Engineer: The target is 7,8-dihydroneopterin aldolase from Thermoclostridium stercorarium.

Target sequence: MLKIKLNNMQFYGYHGVLPEEKKLGQIFQVDVVVYISEECIKNDNLENTVNYVEIYNIVKNEIENQRYNLIEFLAERIAEKIHSFYSKPITRIIVRIRKPSAPINGILDYAEVEVDKNYG

Starting minibinder: QKFSPAERRFARKYLRNAAAGYLLHRKRNGKEDSLEEVLAEFDDRIEDSGSPYAEEFKELISKILRELFSQ

Predicted complex (target, then binder):
């Protein structure tokens, strides 16, 4: 089982339920892990594997150009878009989204959601 | 409407992170740093949010942005 990881991608977006979040925005931090069938790595051929630049651009587009209330829904949409683009080689996708500026009255570094989608 | 001391502390943290993130976002999209332009953008967004704390948000973001641009 091959893994491709894109760690701590950072984009400015307007997701959230609070008016300040929707209007002022914030940085979101995203991890993506894709699991690829080893069958897809038998040839040195881009058609049979995953280009991580395409994954990066899918994530960028969903964070910057969409507006959702719940970051767990955003994570689900990202996983869906990646899988729709690479349906055959990808068997599992993990998406983590962090809000380092979460407006929580307490002491913590960030709030994070993780979705784990199994396709195979 | 004014924040309590605790509310001000959280608002300042939020706004500093948002301001720094927005400046990075602007740079990534080929925009030059402009204090006046960024101030106007945040002022407009704060007004549009309908926040009862709009005036204090504007004061905080102004101080934060001036500090960031002076570094």
């Amino acid at each position: 089982m091959l893994k491709i990881k894109l760690n701590n991608m950072q984009f400015y977006g307007y997701h959230g339920v609070l008016p300040e979040e929707k209007k002022l925005g914030q940085i979101f931090q995203v991890d993506v892990v894709v699991y690829i069938s080893e069958e897809c790595i038998k040839n040195d051929n881009l058609e049979n594997t995953v280009n991580y630049v395409e994954i990066y651009n899918i994530v960028k587009n969903e964070i910057e150009n969409q507006r959702y209330n719940l970051i767990e829904f955003l994570a689900e949409r990202i996983a869906e878009k990646i899988h729709s683009f690479y349906s055959k080689p990808i068997t599992r996708i993990i998406v983590r989204i962090r809000k380092p500026s979460a407006p929580i009255n307490g002491i913590l570094d960030y709030a994070e959601v993780e979705v784990d989608k199994n396709y195979g | 409407q004014k924040f309590s001391p605790a509310e001000r502390r959280f608002a300042r943290k939020y706004l500093r992170n948002a301001a720094a993130g927005y400046l990075l976002h602007r740079k990534r999209n080929g925009k030059e740093d402009s204090l006046e332009e960024v101030l106007a953008e945040f002022d407009d967004r704060i007004e549009d949010s309908g926040s009862p704390y709009a005036e204090e948000f504007k004061e905080l973001i102004s101080k934060i942005l001036r500090e960031l641009f002076s570094q």

Analyst: All structures and outcomes here are computed predictions, plausible but unconfirmed by measurement.

Engineer: Does F10L/D48Y improve the binder's predicted binding?

Analyst: No, it is a predicted regression. Binder F10, in helix 1, rests against target N105, while D48, in helix 2, forms a salt bridge with target K23. The mutant shrinks the former and neutralizes the latter. Either could matter, but no reliable pose emerges to show which.

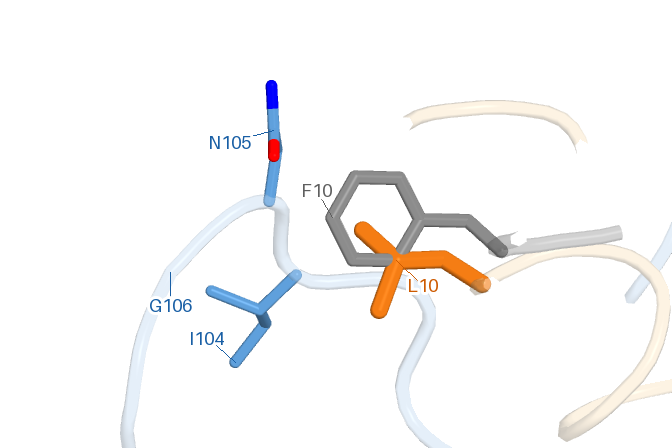
F10L near target I104, N105 and G106, with the old side chain gray, the new one orange and target residues blue. Here and below, any dashes link polar atoms that lie close in one sampled model; the text follows the consensus of the predictions, so the two can differ.

Engineer: Is S49T expected to lose affinity?

Analyst: No, it gains predicted affinity. Binder S49, in helix 2, touches target K23, and threonine also reaches target P19. Its extra methyl group probably fits against the proline ring. S49T is carried forward.

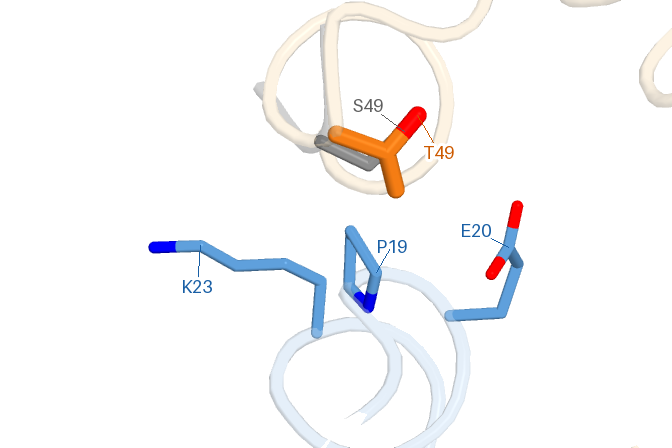
S49T with target P19, E20 and K23.

Engineer: Would R28M be expected to outcompete the best design so far?

Analyst: No, it would plausibly lose by a wide margin. Binder R28, in helix 1, hydrogen-bonds to the backbone of target Q10. Methionine's side chain cannot donate that bond, and the mutant has no dependable placement. This suggests the position needs a polar partner for the target.

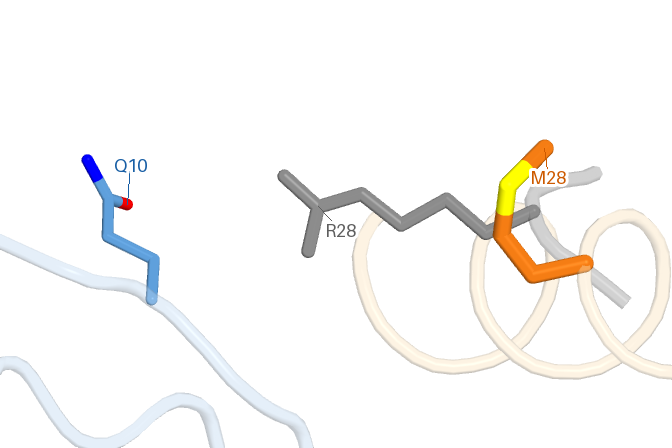
R28M with target Q10.

Engineer: If H25W/T49H were adopted, would the predictions support keeping it?

Analyst: No, predicted binding declines sharply. Binder H25, in helix 1, lies against target Y12, and T49 against target P19 and K23. Both replacements are bulkier and might crowd these contacts, though the mutant's pose is too uncertain to tell.

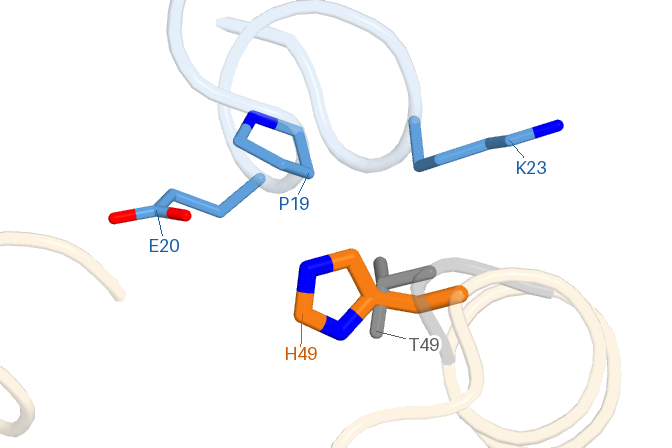
T49H with target P19, E20 and K23.

Engineer: Does Y14W/F57L represent a predicted improvement?

Analyst: No, modelled binding gets worse. Binder Y14, in helix 1, nestles among target L24, Q26 and S101 and hydrogen-bonds to the backbone of target E20 and G25. Binder F57, in helix 3, touches target E20. Tryptophan may be too large or leucine too small, but there is no trustworthy structure to decide.

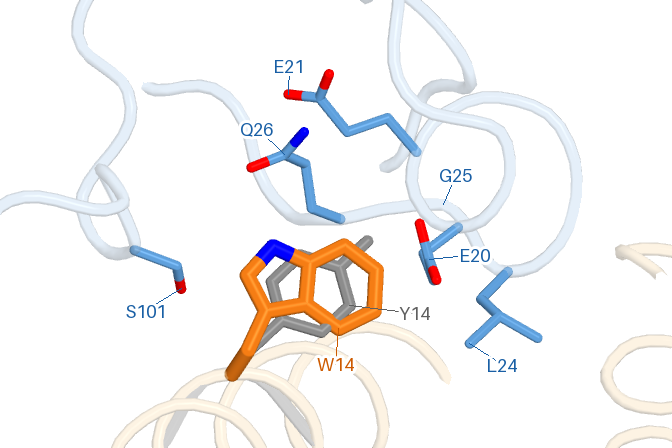
Y14W with target E20, E21, L24, G25, Q26 and S101.

Engineer: Does F10Y/L24M/R28E lose affinity in the predictions?

Analyst: No, it is predicted to gain. The ring at binder position 10 shifts from target I104 and N105 to A102 and P103. Binder M24, in helix 1, grazes target Q10, where leucine had no consistent contact. Binder E28 trades arginine's backbone bond for a salt bridge with target K60, despite the like charge of target E64 nearby. Binder K13 also gains hydrogen bonds to the backbone of target P100 and L108. The substitutions share the credit and carry forward together.

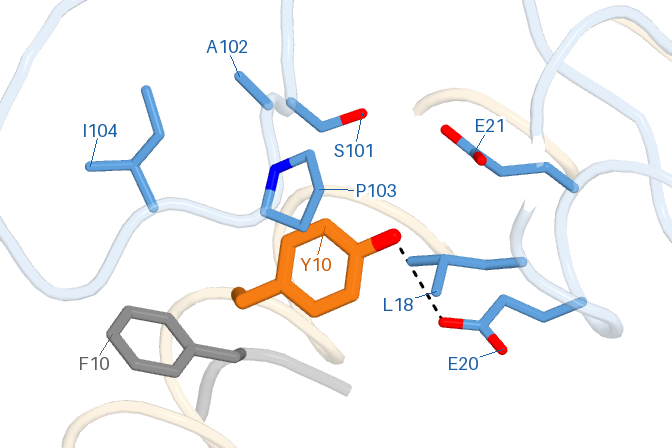
F10Y with target L18, E20, E21, S101, A102, P103 and I104.

Engineer: Would D48E/F57W outcompete the best design so far, as modelled?

Analyst: Yes, plausibly by a wide margin. Binder E48 still leans on target K23, though without aspartate's salt bridge. Binder F57 only brushed target E20, whereas tryptophan covers it and target L24. Binder Y10 also gains target E20 while leaving A102, and binder K13 loses its backbone bonds. The larger ring may bury more surface, but its effect is not isolated. Both substitutions stay.

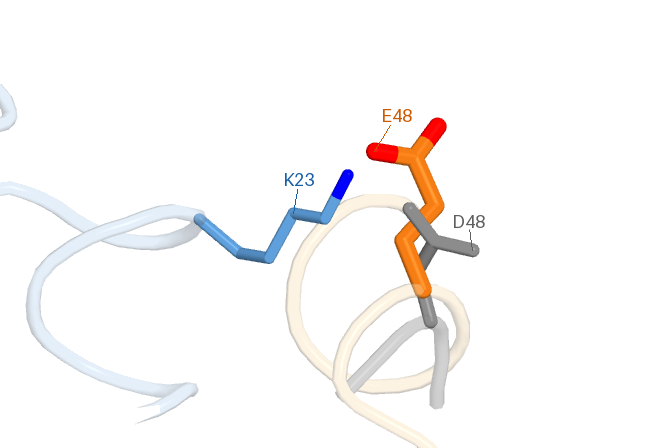
D48E with target K23.

Engineer: Would Y14F/F42L be worth keeping for predicted binding?

Analyst: Not especially; predicted binding barely changes. Binder F14 keeps tyrosine's packing but loses its bonds to the target backbone. In helix 2, binder L42 hardly reaches target L24, which phenylalanine lay against. Binder Y10 regains target A102, and binder K13 its bond to target P100, perhaps compensating. The ring at 14 seems more important than its hydroxyl. Neither substitution is kept.

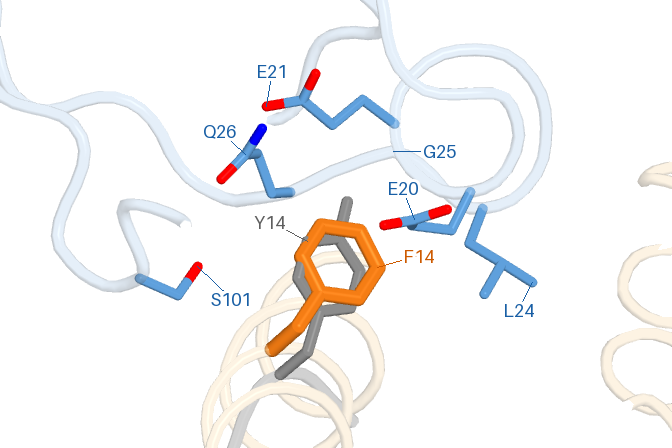
Y14F with target E20, E21, L24, G25, Q26 and S101.

Engineer: Is L15F/A18L predicted to improve binding?

Analyst: No, it is a large predicted regression. In helix 1, binder L15 skims target L24, and A18 skims target Y12 and G25. Both larger replacements press on target L24, while binder Y10 and Y14 lose their hydrogen bonds to target E20. The added bulk may push the helix out of its preferred seat.

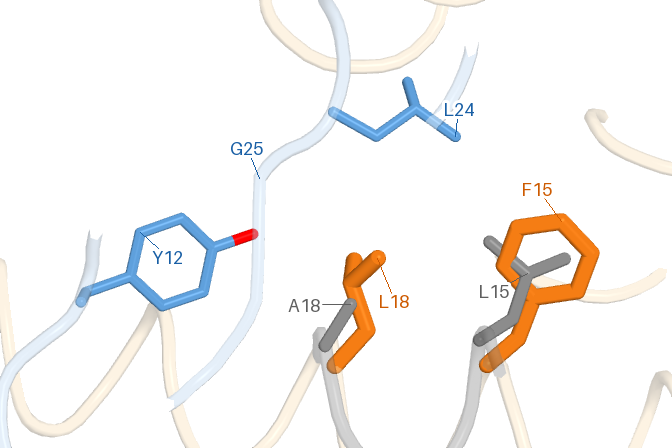
A18L and L15F with target Y12, L24 and G25.

Engineer: Does Y14F/A18S/E28R lose predicted affinity?

Analyst: No, predicted affinity is about preserved. Binder F14 again keeps the packing without the hydrogen bonds. Binder S18, still small, adds hydrogen bonds to target Y12 and the backbone of target L24 and G25. Binder R28 recovers its bond to target Q10 and removes the like-charge pairing with target E64. Gains and losses may cancel, and the best design so far stands.

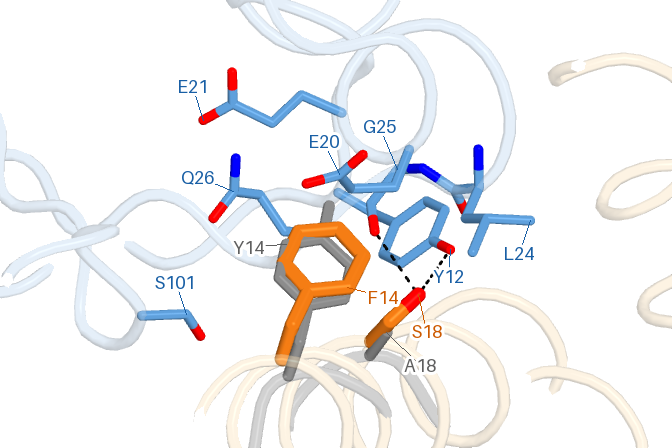
Y14F and A18S with target Y12, E20, E21, L24, G25, Q26 and S101.

Engineer: Would Y14R/R45F/E48Q be expected to outcompete the best design so far?

Analyst: No, it would plausibly lose badly, and it finds no convincing pose. It removes the well-packed ring at binder position 14 and the hydrogen bond from binder R45, in helix 2, to the target's own Y14. Binder E48 also loses its charge beside target K23. Any of these could contribute.

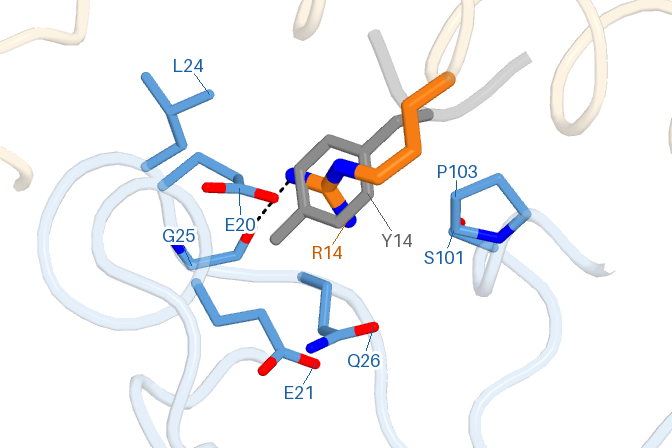
Y14R with target E20, E21, L24, G25, Q26, S101 and P103.

Engineer: If A6L were adopted, would the predictions justify keeping it?

Analyst: Not especially; computed binding is about the same. Binder A6, early in helix 1, has no lasting target contact, and leucine only brushes target N105. It probably sits too near the rim to matter, so alanine stays.

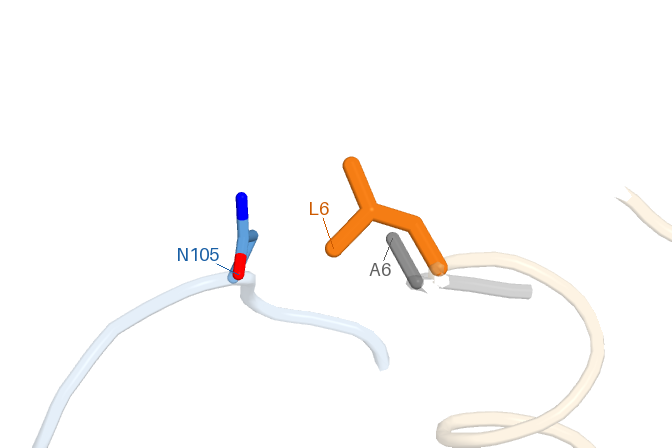
A6L with target N105.

Engineer: Does H25K/S34T improve modelled binding?

Analyst: Yes, it is a predicted improvement. Binder K25 keeps histidine's contact with target Y12 and adds a salt bridge to target E64, although target K60 is also close. Binder position 34, in a loop, stays clear of the target, so lysine is the likelier cause, though untested alone. Elsewhere, binder Y10 and K13 gain contacts along target P100 to A102, while binder N17 loses its bond to target S101 and binder F42 loosens from target L24. Both substitutions carry forward.

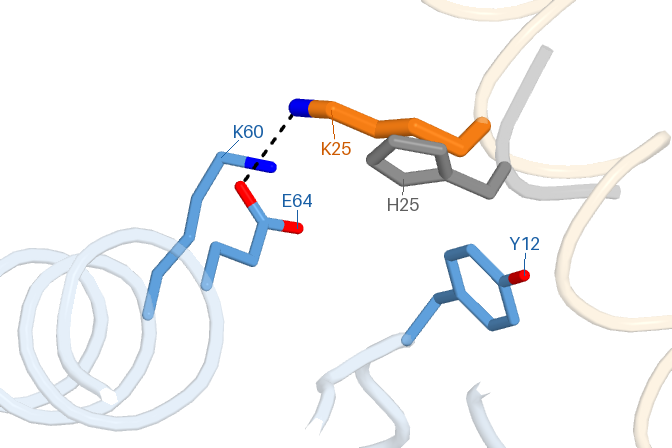
H25K with target Y12, K60 and E64.

Engineer: Is A6G/E28F/F42V predicted to lose affinity?

Analyst: Yes, much predicted affinity is lost, and the pose becomes uncertain. Binder A6 and F42 only graze target N105 and L24, respectively, but glycine and valine could weaken their helices. Phenylalanine at binder position 28 cannot keep the salt bridge to target K60. These effects cannot be separated.

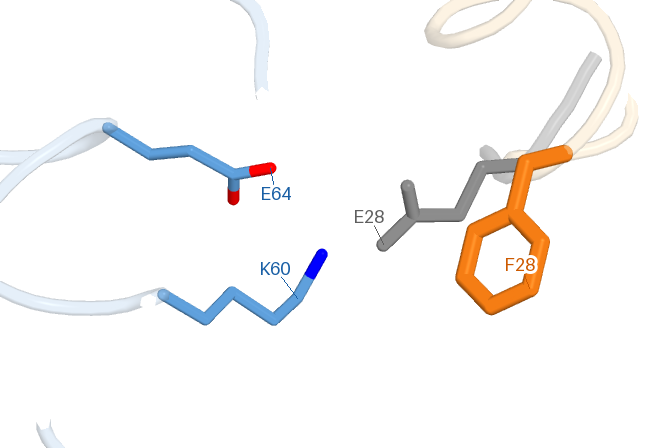
E28F, laid onto the earlier design's pose, with target K60 and E64.

Engineer: Would Y22W/E28Y outcompete the best design so far in the predictions?

Analyst: No, it would plausibly fall far behind, with no reliable placement. Binder Y22, in helix 1, rests on target Y12, where tryptophan may fit poorly. Binder Y28 gives up the bridge to target K60. Every uncharged replacement at 28 has accompanied a large predicted loss, though only methionine was tried alone.

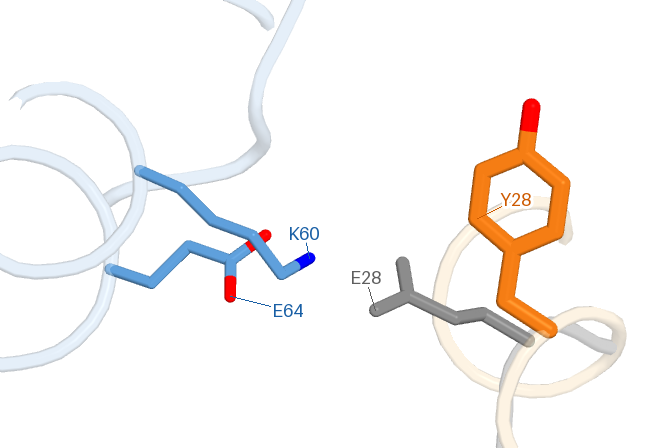
E28Y, laid onto the earlier design's pose, with target K60 and E64.

Engineer: Would F42L/I46V be worth keeping for predicted binding?

Analyst: No, predicted binding declines steeply. The local contacts don't explain it: binder position 42 still grazes target L24, and position 46, also in helix 2, still lies against it. Farther away, binder Y10, M24 and K25 lose packing with target E20, F11 and E64, respectively. Shrinking both side chains may shift the helices. F42L appeared earlier in a neutral mutant, so suspicion falls on I46V or the combination.

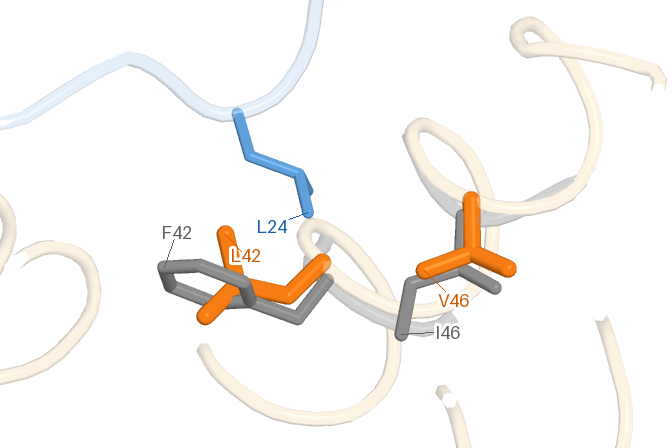
I46V and F42L with target L24.

Engineer: Which design is best overall?

Analyst: The one combining F10Y/L24M/H25K/R28E/S34T/D48E/S49T/F57W. It is predicted to bind far better than the start, with a confidently modelled interface.

Final sequence: QKFSPAERRYARKYLRNAAAGYLMKRKENGKEDTLEEVLAEFDDRIEETGSPYAEEWKELISKILRELFSQ

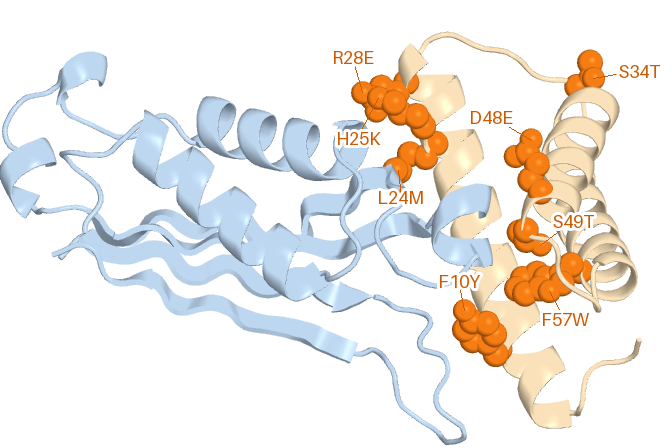
The whole final complex, with the target pale blue, the binder pale orange and side chains that differ from the start as orange spheres.

Engineer: What does this target want from a binder?

Analyst: Along binder helix 1, the predictions favor tyrosine at 10, against target E20 and S101 to P103, and tyrosine or phenylalanine at 14, beside target L24 and Q26. Binder K13 and N17 supply hydrogen bonds to the target backbone, and position 18 seems best kept small. Binder Y22 and K25 flank target Y12, with the lysine reaching target E64, while binder M24 meets target F11. Position 28 appears to need a charged side chain: glutamate for target K60 or arginine for the backbone of target Q10.

On the other helices, the predictions favor binder I46 and W57 against target L24, T49 against target P19, E48 along target K23, and R45 bonding to target Y12 and Y14. They discourage methionine at 28 and, less certainly because the substitutions came in groups, aromatic rings there, extra bulk at 15 and 18, large rings at 22, 25 and 49 in place of the favored residues, tryptophan or arginine at 14, and shrinking 42 and 46 together.